# Nanobody design against the xRRM domain of mouse La protein

The target is the xRRM domain of the mouse Lupus La protein homolog, an RNA-binding protein. The site spans a strand and neighbouring helices and loops, with a mixture of aromatic and charged side chains.

Target sequence: EGKMGCLLKFSGDLDDQTCREDLHFLFSNHGEIKWVDFARGAKEGIILFKEKAKEALEKARNANNGNLLLRNKKVTWKVLEGHAEKEALKKITDDQQESLNKWKSKGGHAGGRFKGSHVFT

Starting nanobody (VHH): QLQLQESGPGLVKPSETLSLTCTVSGGVGFSSGFLYGWIRQPPGKGLEWIGHIFHGGSTDYNPSLENRVTISVDTSKNQFSLKLSSVTAADTAVYYCARMYWGYRGDDDDDDDYRGQGTLVTVSS

Predicted complex (target, then binder):
Amino acid sequence: EGKMGCLLKFSGDLDDQTCREDLHFLFSNHGEIKWVDFARGAKEGIILFKEKAKEALEKARNANNGNLLLRNKKVTWKVLEGHAEKEALKKITDDQQESLNKWKSKGGHAGGRFKGSHVFT
Amino acid sequence: QLQLQESGPGLVKPSETLSLTCTVSGGVGFSSGFLYGWIRQPPGKGLEWIGHIFHGGSTDYNPSLENRVTISVDTSKNQFSLKLSSVTAADTAVYYCARMYWGYRGDDDDDDDYRGQGTLVTVSS
């Protein structure tokens, strides 16, 4: 309900090493991110901001002279509206709850790998 | 390059409070997109989730420990902490602090999850 206008879709020929933390870096100081729906290797994803996505996007573009790159690749940015927005919000909410439940049931790891500091291993 | 580093005493007397701090450095730092938590591994056993805290201060604890656990955050120092009260020998374990991305999209999403190298805490007289 209070999340309308807070979803930003991104797409492009993204670098294969792109990860969710890259989006947090890109929008650091421009808008607080609550979630990034994106898997490594994908060519598109969705960012959920705490506030309006349009404002975060505008600030990020202004700070980068209108040329907002993701790992040096051009990206198409689109603020989601209407049906697409509602469907994406539901998916994100369901995914967040499922992930938290799975994480807690497995003692703090979800069956994937933990990446610690490389210095220690 | 994100780093998580546990610090605190390695030896704690029975009935006292175990207190650990995790310092978060590198990467995006201490961020609202992530959960920050504690897990432990007693000798010869598997990993046990202790609890976690959101950047905003909300906590969730393992029900088996919740009466003895407090997790808190100091965003100005990029730190979060664990206090486990009334410890016994059963609380001897390697304690890890960890960062988990809020939300899970299957096994390949775990590459955003990190933990420190761990610190052994022994509960002994």

Residues are numbered sequentially along each chain, not by an antibody scheme. All structures and outcomes here are computed predictions, and none has been tested by experiment.

1. Met100Pro and Trp102Asn, both in CDR3, are together predicted to be helpful and are carried forward. The starting nanobody cannot be placed reliably on the target, whereas this one settles with Pro100 against the target's helical Trp103. Its Asn102 finds no lasting partner, and either change could be responsible.

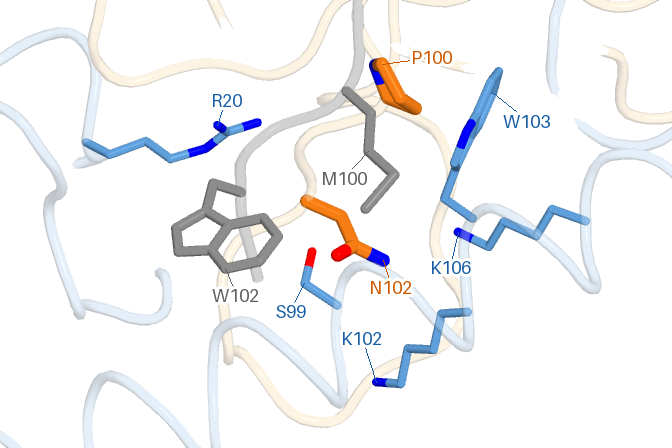
Trp102Asn and Met100Pro near target Ser99 and Trp103, with the old binder overlaid on the new pose, old side chains gray, new ones orange and target residues blue. Each close-up shows one of several predicted models, with close polar atoms joined by dashes; the discussion ignores those that don't recur across predictions.

2. Val28His in CDR1, with Gly106Trp and Tyr114Glu in CDR3, leaves predicted affinity about level and is not kept. His28 gains hydrogen bonds to target Glu21 and Asp22 but loses valine's packing on target His24. The new Trp106 lies against the target helix around Trp103, while Glu114 is unengaged. The pose shifts, and gains and losses may cancel.

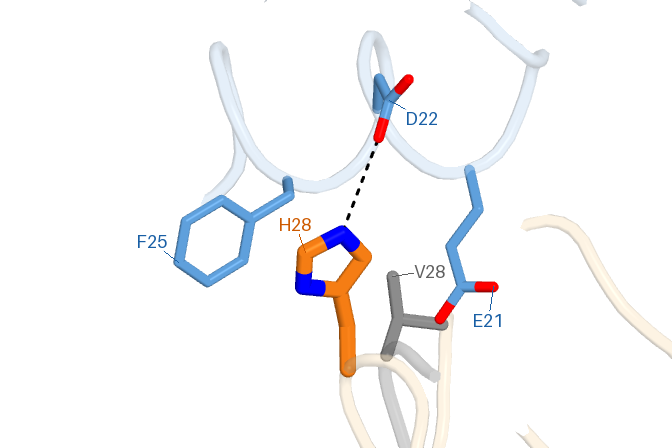
Val28His beside target Glu21, Asp22 and Phe25, with the old binder overlaid on the new pose.

3. Gly37Met in CDR1 is predicted to be harmless but no help, so glycine stays. Despite its length, methionine only grazes target Trp103, as glycine does, and brushes target Phe114.

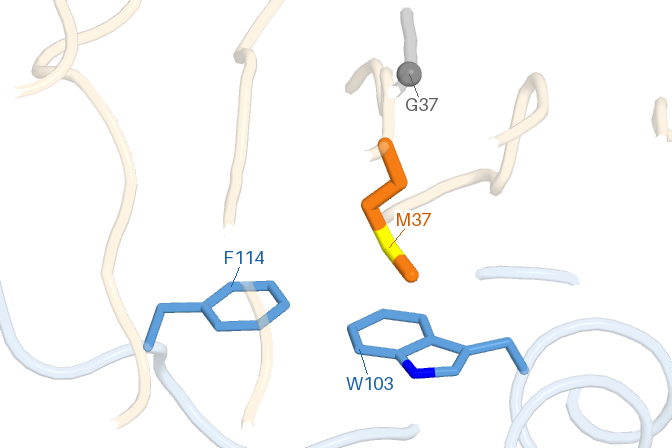
Gly37Met near target Trp103 and Phe114.

4. With Val28Leu, Pro100Arg and Asn102Leu, predicted affinity falls sharply, and the set is dropped. No reliable pose remains to replace the one with Val28 on target Glu21, His24 and Phe25, and Pro100 on target Trp103. A long, charged arginine may fit poorly where proline sat, but this step does not isolate it.

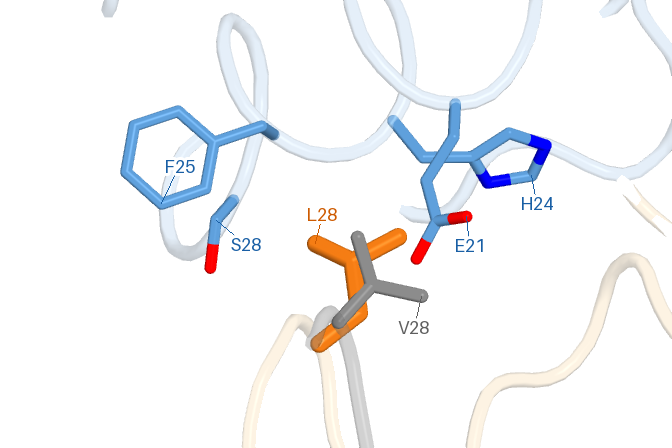
Val28Leu with target Glu21, His24, Phe25 and Ser28.

5. Tyr104Arg and Arg105Gly in CDR3 make the modelled interaction stronger, and both are kept. Tyrosine lay against target Trp35 and Ser99; Arg104 instead forms salt bridges with target Asp37 and Glu44. Gly105 removes a positive charge that sat close to target Arg40. Better charge matching is a plausible reason at either position.

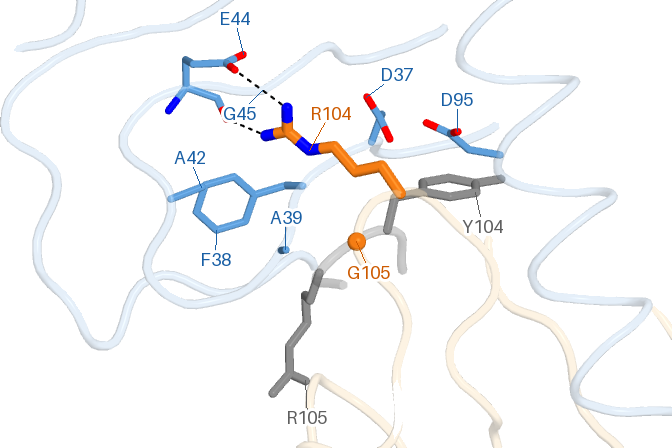
Tyr104Arg and Arg105Gly among target Asp37, Ala39, Glu44 and Asp95.

6. Asp111Ser in CDR3 makes little difference to predicted affinity and is set aside. Serine hydrogen-bonds to target Arg40 and Lys115, where aspartate had no stable partner. However, binder Asp112 loses its salt bridge to that arginine, which may offset the gain.

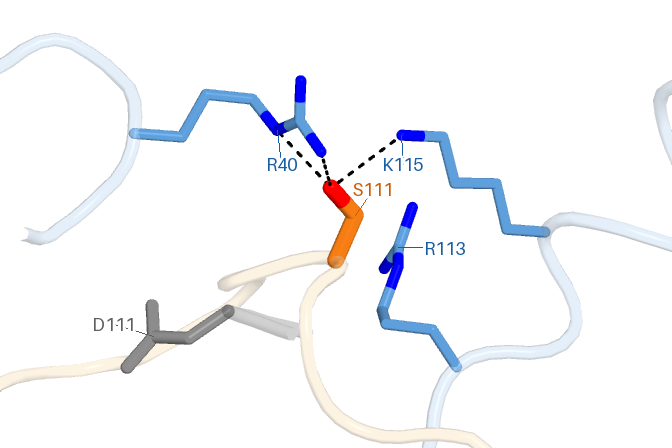
Asp111Ser near target Arg40, Arg113 and Lys115.

7. Asp60Glu in CDR2 raises predicted affinity slightly and joins the best design so far. Both acids pair with target Lys104, but glutamate also packs against it, probably thanks to its extra methylene. Nearby, binder His52 gains a hydrogen bond to target Trp103.

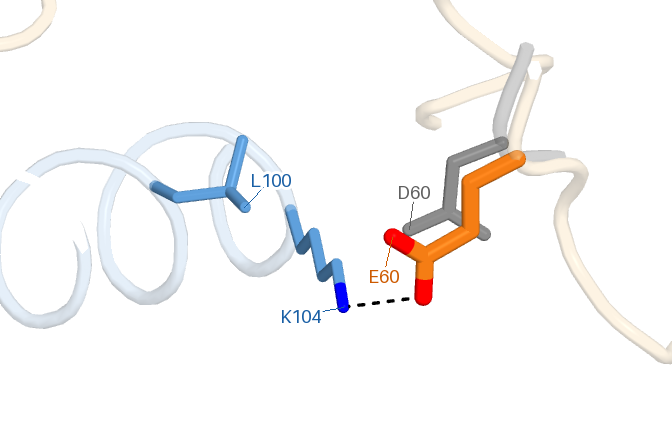
Asp60Glu beside target Leu100 and Lys104.

8. Pro100His is predicted to be harmful here, and proline stays. Histidine retains the packing on target Trp103 and adds a hydrogen bond to target Ser99. The cost may lie elsewhere: the pose moves, and binder Phe34 leaves target Arg20 and Glu21 while binder Ile39 leaves target Trp103.

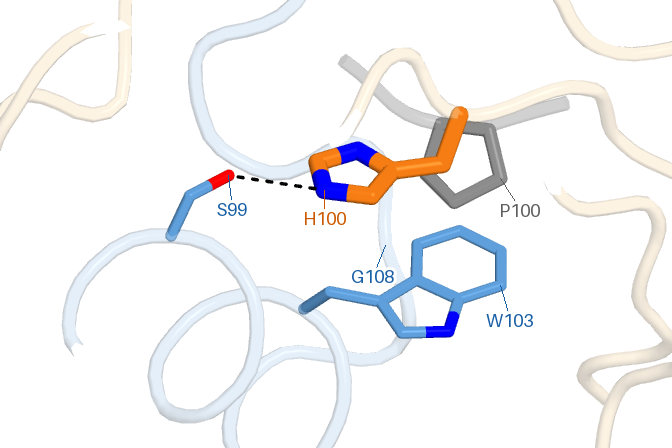
Pro100His with target Ser99, Trp103 and Gly108.

9. With Asn102Trp and Arg104Tyr, the modelled interaction gets slightly weaker, so neither is kept. Trp102 extends asparagine's contact with target Trp35 onto Gln96 and Leu100. Tyr104 lies along target Asp37, Phe38 and Ala39 but cannot make arginine's salt bridges. The added packing may not quite repay the lost polar contacts.

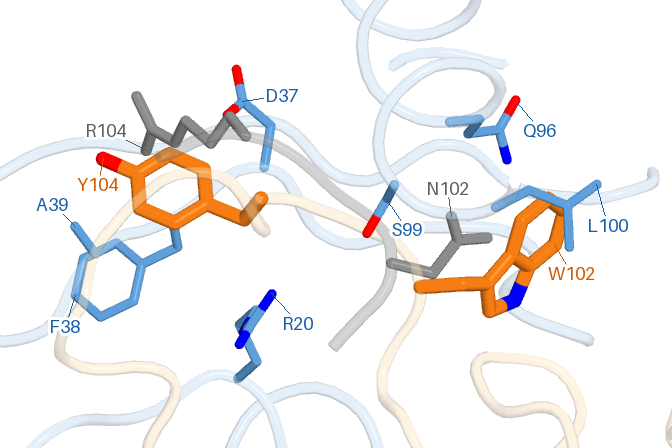
Arg104Tyr and Asn102Trp near target Asp37, Phe38, Gln96 and Leu100.

10. Tyr101Leu in CDR3 is predicted to be neutral and is not adopted. Tyrosine rests on target Arg20, with a backbone hydrogen bond to target Ser99. Leucine meets target His109 instead, in a shifted pose that seems about as favorable.

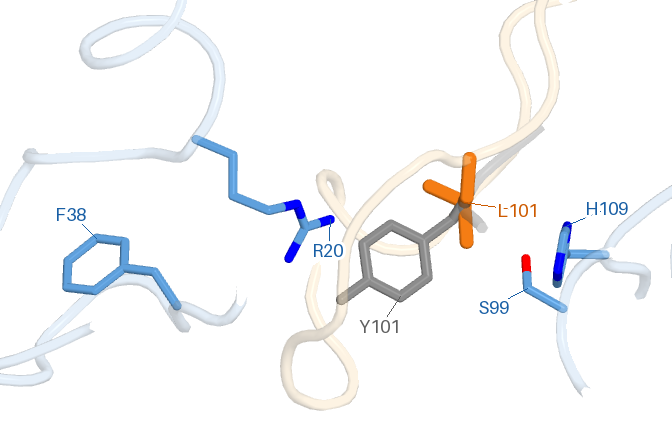
Tyr101Leu with target Arg20, Phe38, Ser99 and His109.

11. After Asn102Gln, predicted affinity holds about steady, and asparagine remains. Both amides sit against target Trp35. A hydrogen bond to the backbone of target Leu100 gives way to one between the binder's backbone and target Arg20, apparently an even trade.

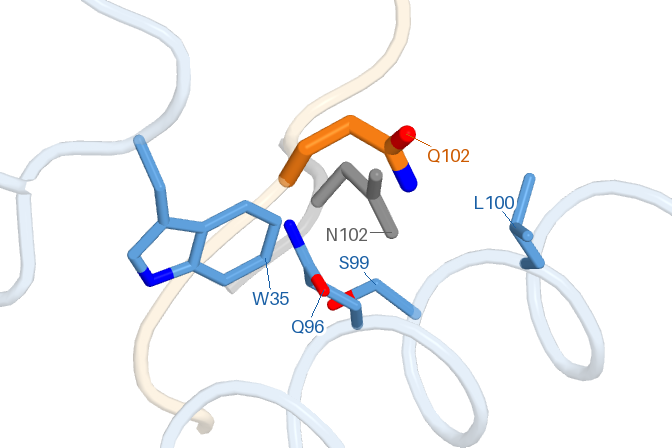
Asn102Gln among target Trp35, Gln96, Ser99 and Leu100.

12. His55Tyr in CDR2, with Tyr101Leu and Asn102Leu, strengthens the modelled interaction, and all are carried forward. Position 55 has no lasting target contact before or after, and Leu101 takes over tyrosine's packing on target Arg20. Leu102 nestles against target Trp35, Ser99 and Leu100, a largely nonpolar patch that should suit it better than an amide. It is the likeliest contributor, though it is not tested alone.

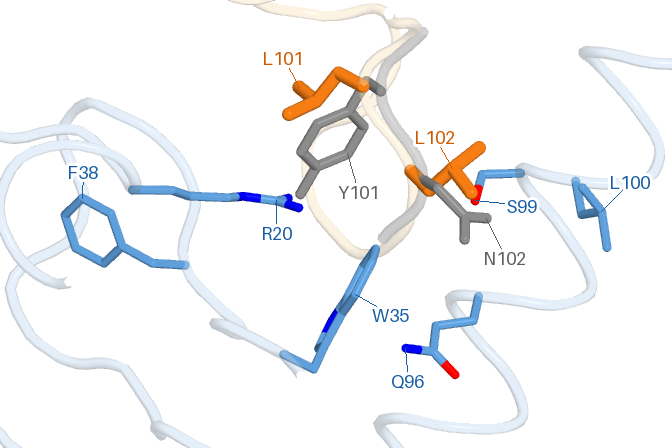
Asn102Leu and Tyr101Leu near target Arg20, Trp35, Ser99 and Leu100.

13. Val28Leu, Pro100His and Leu102Gln together lower predicted affinity and are discarded. Leu28 keeps target His24 and Phe25 but lets go of Glu21, and His100 replaces proline against target Trp103. Gln102 still touches target Trp35 but loses Ser99 and Leu100, a possible cause of the decline.

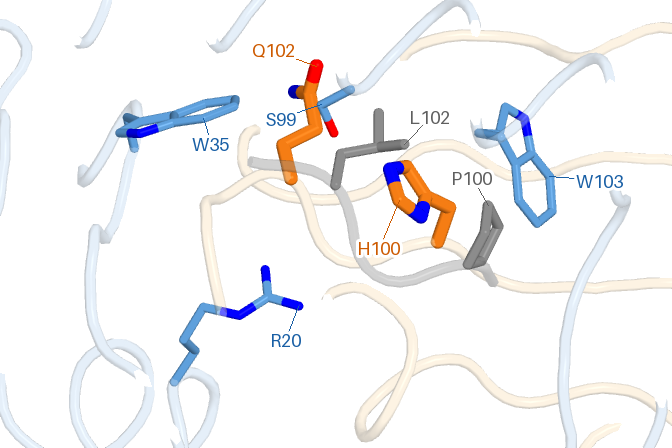
Leu102Gln and Pro100His near target Arg20, Trp35, Ser99 and Trp103, with the old binder overlaid on the new pose.

14. With Val28Leu, Phe30Ile and Pro100His, predicted affinity rises, giving a new best design so far. Leu28 and His100 make the same contacts as in step 13, and position 30 in CDR1 has no steady partner either way. As the pose shifts, binder Leu102 pairs its backbone with target Val36. The contrast with step 13 suggests that retaining Leu102 matters, although Ile30 could also act indirectly through loop shape.

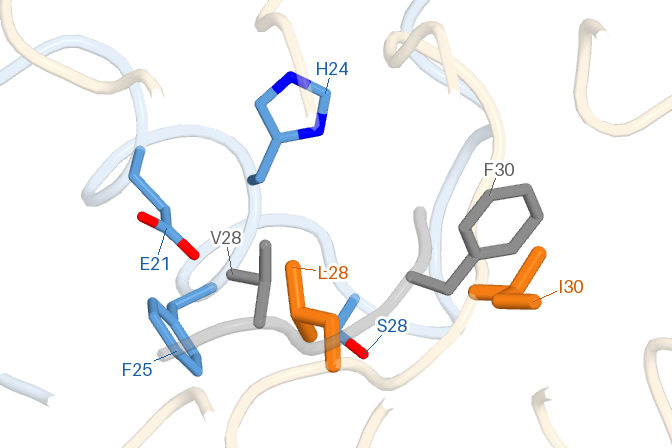
Val28Leu and Phe30Ile with target Glu21, His24, Phe25 and Ser28.

15. Arg104Trp is predicted to be helpful and is kept. By now the arginine's salt bridges go to target Asp95 and Glu98. Tryptophan gives these up but preserves the backbone hydrogen bonds to target Val36 and Phe38 and the packing on target Asp37 and Asp95. Framework Leu47 and Glu48 also gain backbone pairing with target Gly108 and Gly107. In this pose, a broad ring seems to serve better than a charge.

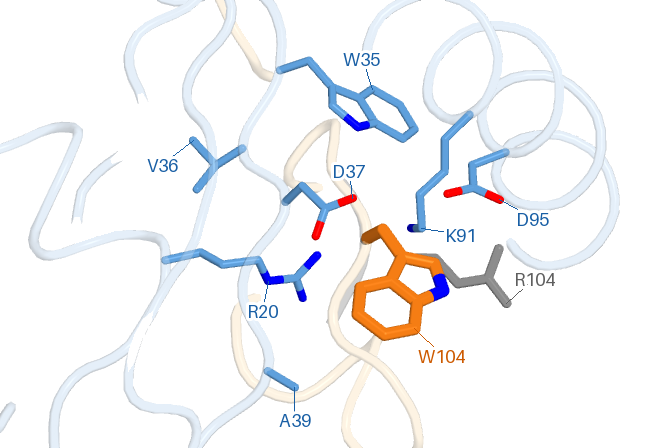
Arg104Trp among target Val36, Asp37, Lys91 and Asp95.

The design from step 15 is the best overall, with a confidently modelled interface and far higher predicted affinity than the start. It carries Val28Leu, Phe30Ile, His55Tyr, Asp60Glu, Met100His, Tyr101Leu, Trp102Leu, Tyr104Trp and Arg105Gly.

Final sequence: QLQLQESGPGLVKPSETLSLTCTVSGGLGISSGFLYGWIRQPPGKGLEWIGHIFYGGSTEYNPSLENRVTISVDTSKNQFSLKLSSVTAADTAVYYCARHLLGWGGDDDDDDDYRGQGTLVTVSS

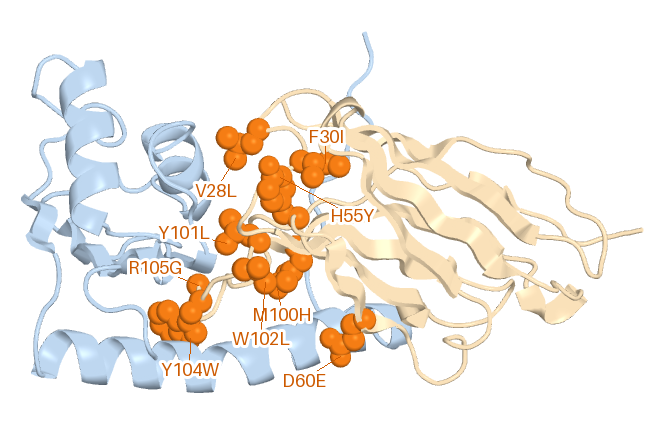
The final complex, with the target pale blue, the binder pale orange and side chains that differ from the start as orange spheres.

The predictions favor a CDR3 whose backbone pairs with the target at Val36 and Phe38. Along it they favor leucine at binder position 102 against target Trp35, and tryptophan at 104 against target Asp37 and Asp95. Binder position 100 covers target Trp103 with proline or histidine, depending on the surrounding sequence, and an aliphatic residue at 28 covers target His24 and Phe25. Charge pairs complete the modelled interface: binder Glu60 meets target Lys104, binder Arg99 meets target Glu21, and the CDR3 aspartates meet target Arg20 and Arg40.

The predictions argue against arginine at binder position 100, a positive charge at 105 beside target Arg40, and an amide in place of Leu102, though each warning rests on combined changes. They also give little reward for an added hydrogen bond or a bulkier side chain when contacts elsewhere are lost in exchange.